The target is the cysteine desulfuration protein SufE from Lachnospiraceae.

Target sequence: MDPMSMAEVEDDIKNDIAELKEEISQYTFLVECGADLPEYPDRYRKNKYLIPECQVRTWVYAEWKNSRLYIRADSESLPVRGALSFLLEIYQDRSVQEIAEYSCTLLQFEPFTKHYTKEQLDGLKKVLGQFKSFRAENQGSSR

Starting minibinder: RKRFSSKGLSPEQRESLRSLLRAVEKGDPEEIEELMAYIPENFSDEQLKFVLKVVAEFVEVHNR

This is the structural model for those sequences.
């Protein structure tokens, strides 16, 4: 009955990264966290779910289920899968109000960002933007 | 409660991967070649494909 808030989840992620002092250990941690992504349904492996900023194919599917955000994501890049696992951990099953009140700062956290190219970071910014835009379009009751 | 997982690779295999990445970061081609001769003895074919993909992406991010 007492799930972590979005801020608490993000802080926990940042602490896990920062406590690894060596850059190589941080990188392998990011790659290994990608194993925690839920399976991405084959029916959503379509071009319309691709994130255009990513050079290596990266898909994101999101919908409202019972007024909570349902997300699946995948990437052919191993460290990008790690990043997606963190974003899902923060945003999965969150309400419209929780999302509206939260500002993710992972993309300004140097121990994380130094492991990604600019193009990969731009793609992750697009993913976060989709969560906010998706929220706005779905704030009414569904038909 | 730890997000960090050792699934897929043993602690020894993970340390070997880190050693390889350190050699790549230093740009020491002889050390890289030695580790690449050493690693396949203790990794399955699937694990080796994983390792090679990790190294290739690491180089892309850290290439100067």

Nothing here is measured in a laboratory; all structures and outcomes are computed predictions.

The first trial makes the edit Phe50Tyr in the binder's third helix, where phenylalanine rests against target Val31 and Leu78. In summary, the prediction is an improvement, and the variant becomes the baseline. Tyrosine keeps both contacts, while binder Arg1 comes to touch target Asp16. The added hydroxyl shows no new bond that would explain the gain.

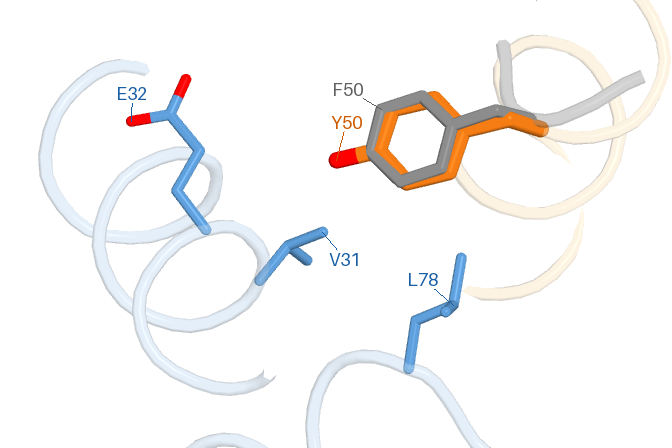
Phe50Tyr beside target Val31, Glu32 and Leu78, with the old side chain gray, the new one orange and target residues blue. In every panel, a dashed line is a polar contact in that particular model; a bond that most other predictions lack is treated as absent in the text.

In the same helix, Glu57Gln alters a residue that hydrogen-bonds to target Ser77 and the Leu78 backbone and lies against Pro79. With this edit, predicted affinity falls. Glutamine bonds to the backbone of target Glu76 and Leu78, but gives up the Ser77 bond and the Pro79 contact. A charged hydrogen-bond acceptor may suit this site better than a neutral amide.

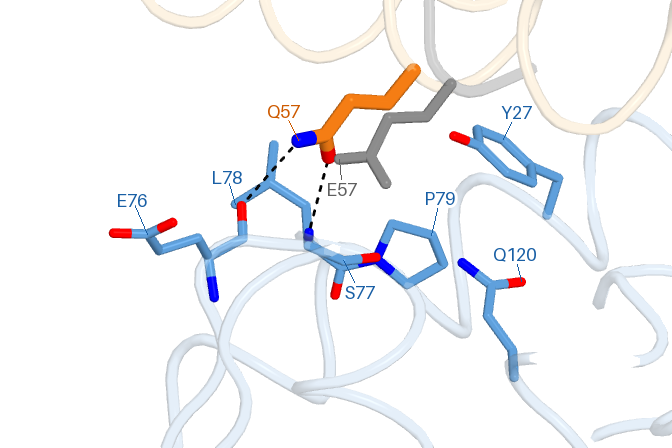
Glu57Gln near target Glu76, Ser77, Leu78 and Pro79.

The next trial pairs Lys2Arg, at an N-terminal loop position with no steady partner, with Arg18Ile, at a first-helix position touching target Ile24. In their presence, modelled binding appears diminished. Arg2 forms salt bridges with target Asp16 and Glu89, but binder Arg3 loses target Asp12 and Ile13, and Ile18 only grazes the surface. Competition between neighboring arginines or the shorter reach at position 18 could be responsible.

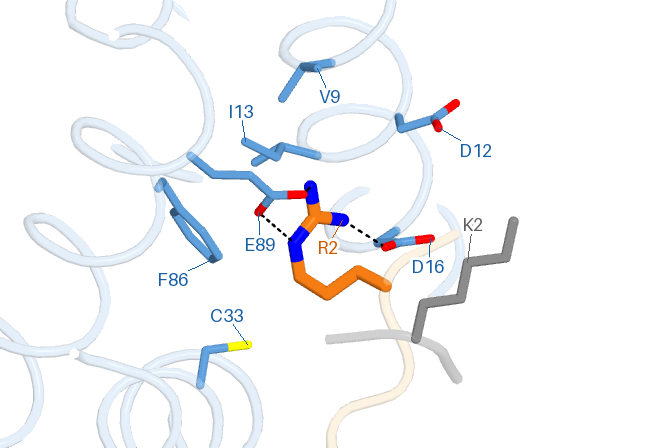
Lys2Arg near target Asp12, Ile13, Asp16 and Glu89.

Arg18Lys replaces the same neighbor of target Ile24 while preserving its charge. The computed verdict is a neutral change, and the baseline keeps arginine. Lysine touches target Ile24 and Thr28 and hydrogen-bonds to Ser25, suggesting that either long, basic side chain can serve.

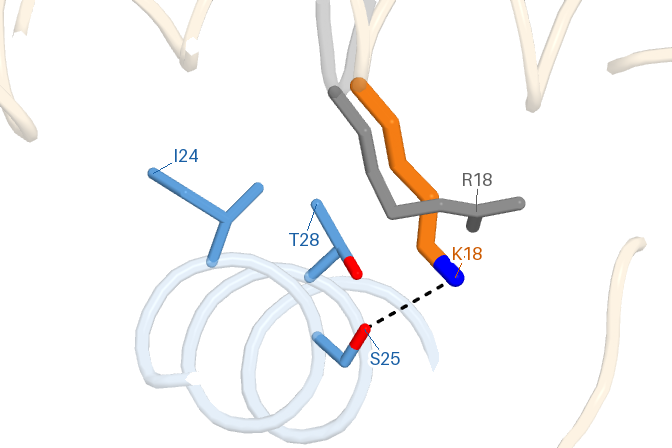
Arg18Lys beside target Ile24, Ser25 and Thr28.

Val61Leu enlarges a third-helix residue that contacts target His115. With leucine, predicted affinity stays about where it was, and the edit is not retained. The side chain additionally reaches target Tyr27 and Tyr116, but the backbone of binder Val54 loses its hydrogen bond to that Tyr27, so the effects may cancel.

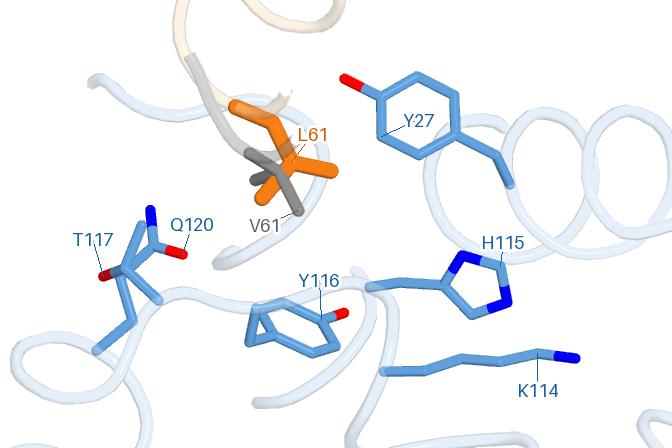
Val61Leu near target Tyr27, His115 and Tyr116.

Lys2Arg, Phe4Leu and Val54Ala come together. In the loop, Lys2 has no steady partner and Phe4 skims target Glu32 and Asp36; in the third helix, Val54 bonds through its backbone to target Tyr27. Predicted binding appears enhanced, and all three edits enter the baseline. The binder shifts, keeping that backbone bond, as Arg2 pairs with target Glu89 and Leu4 meets target Phe29. Binder Leu9 also gains target Glu32, while binder Arg14 and Leu17 gain target Thr28. The smaller alanine may let the helices settle more snugly, although no edit is isolated.

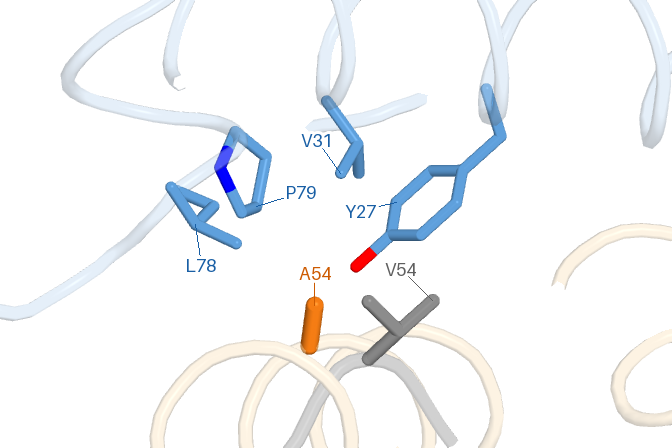
Val54Ala facing target Tyr27, Val31, Leu78 and Pro79.

Glu25Tyr and Glu57Ile replace two acids. Glu25, in the first helix, touches target Ile24 near the like-charged Glu23, while Glu57 now hydrogen-bonds to target Ser77 and Gln120. The prediction amounts to a large setback, with no reliable placement of the binder. Isoleucine cannot make glutamate's side-chain bonds, a plausible cause, though Tyr25 may contribute.

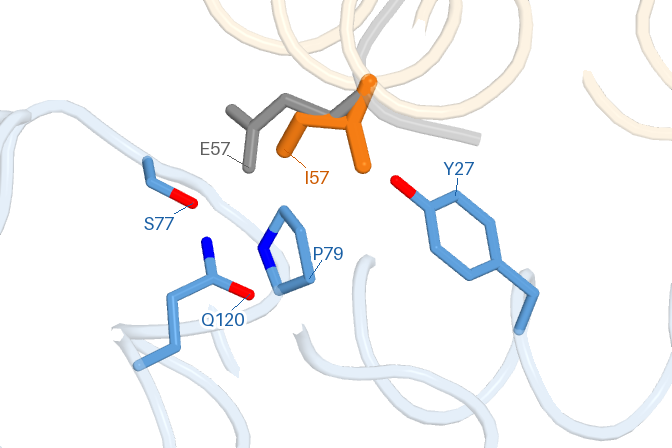
Glu57Ile, overlaid on the baseline pose, near target Ser77, Pro79 and Gln120.

Another trial combines Arg3Glu in the loop with Leu17Phe and Arg22Lys in the first helix. Arg3 and Arg22 form salt bridges with target Glu89 and Glu22, respectively, and Leu17 lies against target Thr28 and Val31. With these edits, expected affinity drops. The pose moves, both bridges disappear, and Phe17 retains only the Thr28 contact. Reversing a charge beside an acidic patch probably hurts, but its share is unknown.

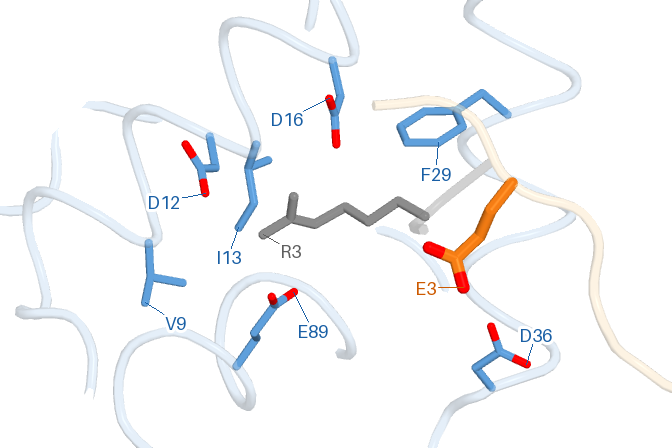
Arg3Glu with target Asp12, Asp16, Asp36 and Glu89.

Ser5Lys changes a loop residue without a steady contact, and the accompanying Arg22Tyr replaces the arginine that bridges to target Glu22 and touches Ile24. In their presence, computed binding appears stronger, and both are carried forward. Tyr22 hydrogen-bonds to target Glu22 and lies against both it and Ile24, while binder Arg3 regains its bridge to target Asp12. The ring's combination of packing and polarity is a plausible explanation, although Lys5, still unpartnered, could add attraction to the acidic surface.

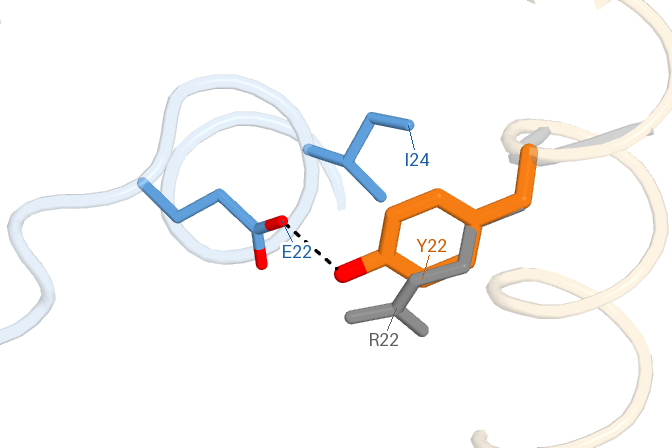
Arg22Tyr beside target Glu22 and Ile24.

Ser6Asn, Arg18Ile and Phe58Tyr follow. Loop residue Ser6 brushes target Asp36, and Arg18 now bridges to target Glu22, bonds to Ser25 and touches Thr28. Phe58, in the third helix, rests on target Ile24 and Tyr27. The overall prediction is a large setback. Asn6 has no steady partner, Ile18 keeps only the Thr28 contact, and Tyr58 bonds to target Glu23 as binder His62 loses its own bond there. Binder Glu57 also loses target Gln120. Removing the polar contacts at position 18 may account for part of the decline.

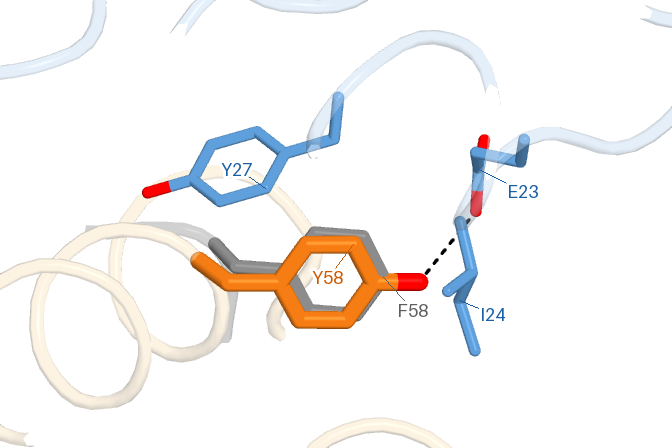
Phe58Tyr beside target Glu23, Ile24 and Tyr27.

Phe58Leu, alone, replaces the ring lying on target Ile24 and Tyr27. With it, predicted affinity falls sharply. Leucine keeps the same partners, but the binder shifts: its Leu9 leaves target Glu32, and its Arg14 and Leu17 leave target Thr28. Other contacts form, apparently without compensating. The aromatic ring seems to set how the whole binder sits.

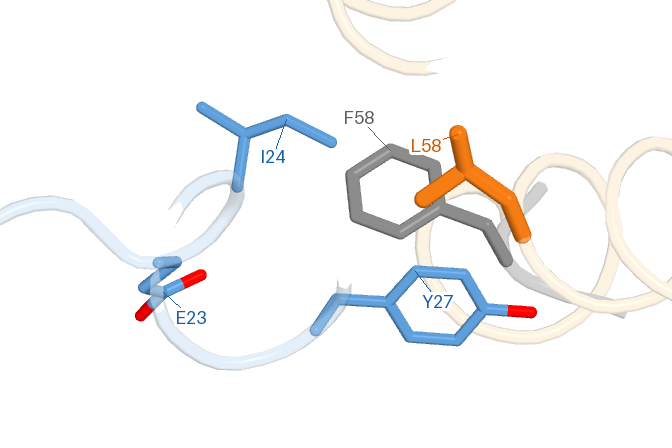
Phe58Leu beside target Glu23, Ile24 and Tyr27.

Arg1Lys and Lys5Met, at loop positions lacking steady contacts, accompany Ala54Met, where only the backbone bonds to target Tyr27. In their presence, modelled binding appears greatly diminished. Met54 presses against target Tyr27 and Val31, the pose changes, and binder Arg3 loses target Asp12, Ile13 and Glu89, with binder Arg2 partly taking over. Lys1 and Met5 make only glancing contact. Bulk at position 54 may push the binder out of place, though the loop edits could also matter.

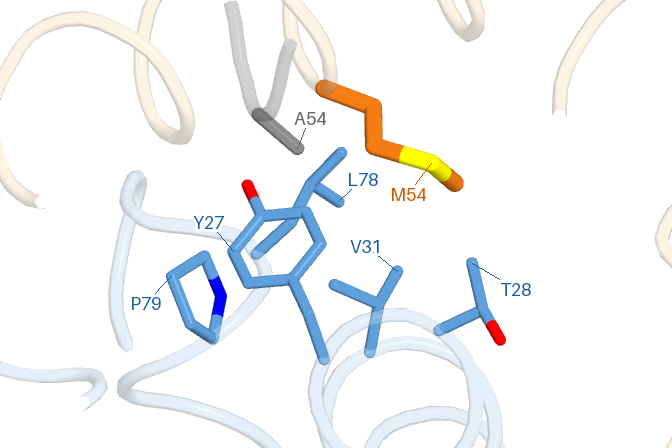
Ala54Met facing target Tyr27, Thr28, Val31 and Leu78.

Arg3Asp, Gly8Met and Tyr22Arg are tried together. Arg3 bridges to target Asp12, Asp16 and Glu89, loop residue Gly8 skims the surface around target Ala35, and Tyr22 engages target Glu22 and Ile24. In sum, a severe setback is predicted. In a shifted pose, Met8 reaches target Ala35 and Leu78, but Asp3 and Arg22 scarcely make contact. Charge repulsion at position 3 and loss of the tyrosine ring are both likely contributors.

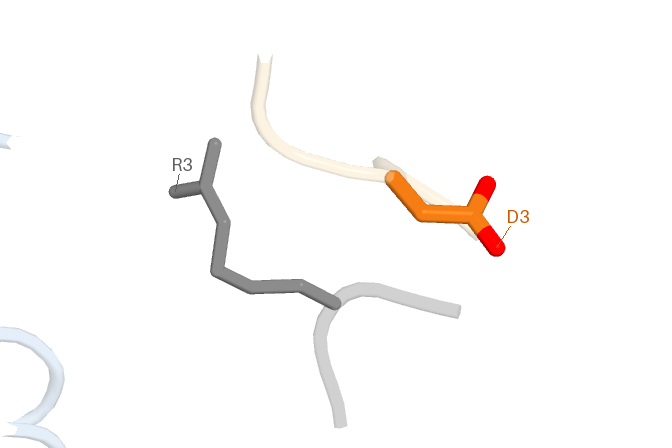
Arg3Asp, with the old binder overlaid on the new pose and no target residue close enough to draw.

Arg2Ile, Arg18Asp and Glu57Met alter, respectively, a currently unpartnered loop residue, the partner of target Glu22 and Ser25, and the partner of target Ser77 and Gln120. With them, computed affinity falls steeply, and no dependable pose emerges. An aspartate could repel target Glu22, and methionine would forfeit glutamate's hydrogen bonds, but these effects cannot be separated.

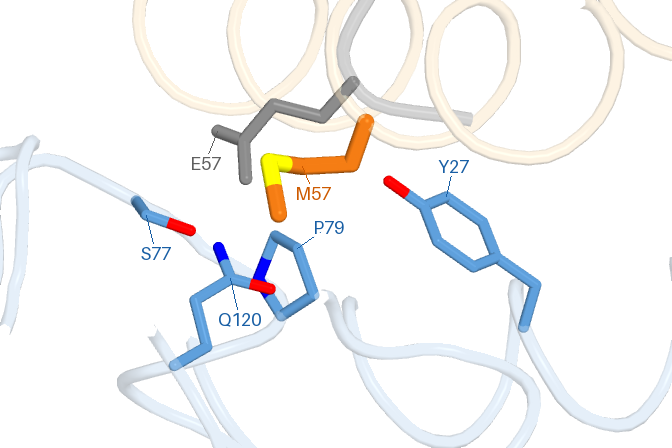
Glu57Met, overlaid on the baseline pose, near target Ser77, Pro79 and Gln120.

Phe58Tyr is next made alone, adding a hydroxyl to the ring on target Ile24 and Tyr27. Predicted binding appears essentially unaffected, and phenylalanine stays. Tyrosine preserves the packing and adds a bond to target Glu23, which may merely repay the cost of displacing water. The earlier setback involving this edit therefore seems to depend on Ser6Asn, Arg18Ile or both.

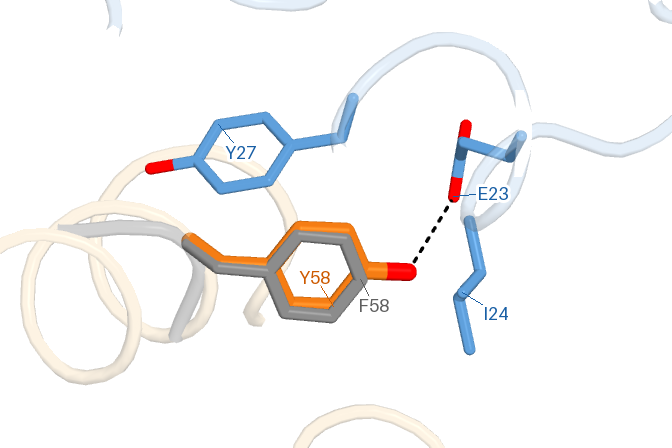
Phe58Tyr with target Glu23, Ile24 and Tyr27.

Phe58Tyr, at the same aromatic contact, is then paired with Arg1Met, where arginine has no steady partner. The computed result is a large setback. Tyr58 behaves as before, but Met1 touches target Met4, binder Leu17 loses target Thr28 and Val31, and third-helix contacts rearrange. Since Phe58Tyr alone is neutral, Arg1Met is implicated, at least in this combination, perhaps through lost positive charge or a redirected N-terminus.

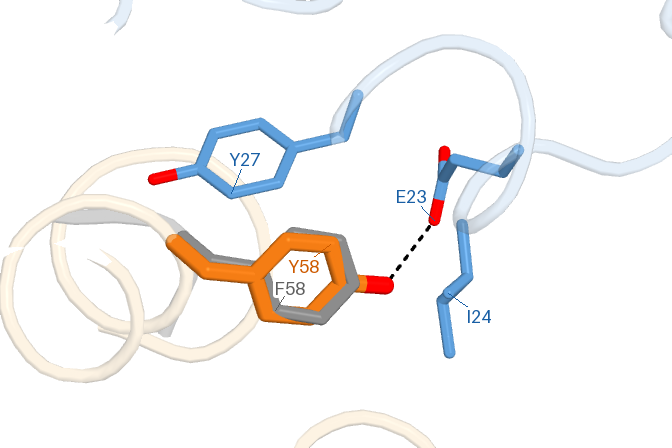
Phe58Tyr near target Glu23, Ile24 and Tyr27.

Arg2Lys, Ala54Ile and Glu57Arg change the unpartnered loop arginine, the alanine beside target Tyr27, and the glutamate bonded to target Ser77 and Gln120. With these edits, predicted affinity falls far, and the binder's position becomes uncertain. Crowding at position 54 and charge reversal at 57 would both fit the earlier trials.

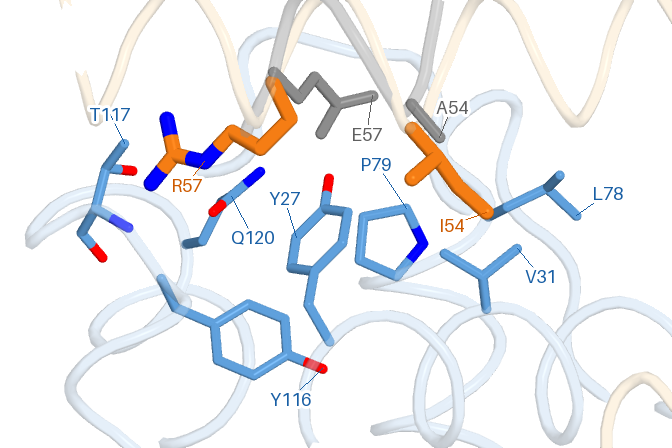
Glu57Arg and Ala54Ile, overlaid on the baseline pose, near target Tyr27, Val31, Pro79 and Gln120.

The best design carries Lys2Arg, Phe4Leu, Ser5Lys, Arg22Tyr, Phe50Tyr and Val54Ala. Its interface is modelled with confidence, and it is predicted to bind far better than the starting design.

Final sequence: RRRLKSKGLSPEQRESLRSLLYAVEKGDPEEIEELMAYIPENFSDEQLKYVLKAVAEFVEVHNR

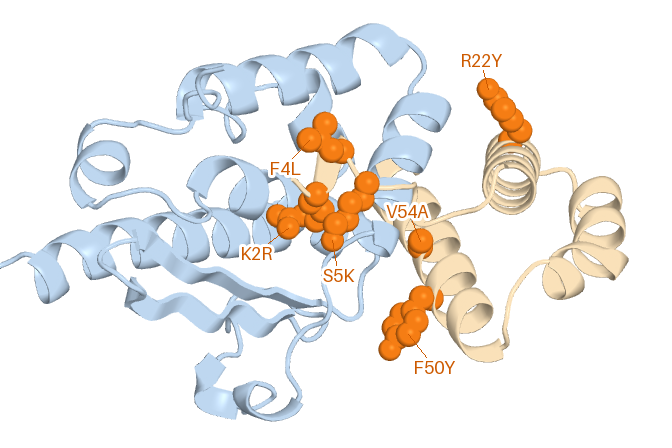
The final complex, with the target pale blue, the binder pale orange and side chains that differ from the start as orange spheres.

Against this target, the predictions favor a third helix with an aromatic ring at 58 over target Ile24 and Tyr27, glutamate at 57 for target Ser77 and Gln120, and tyrosine at 50 against target Leu78. Single edits support each of these choices. Combined edits suggest, less firmly, a small residue at 54, tyrosine at 22 beside target Glu22, a long basic side chain at 18, and a positively charged N-terminal loop whose Arg3 meets target Asp12, Asp16 and Glu89. Binder Leu9, Arg14 and Leu17 extend the interface along the target helix bearing Thr28 and Glu32, and several variants predicted to be weaker disturb these contacts.

The predictions disfavor leucine at 58 and replacement of Glu57, and probably also bulk at 54, acids at 3 or 18, isoleucine at 18 and methionine at 1. Extra local contacts, as with Leu61 or Tyr58, bring no predicted gain by themselves.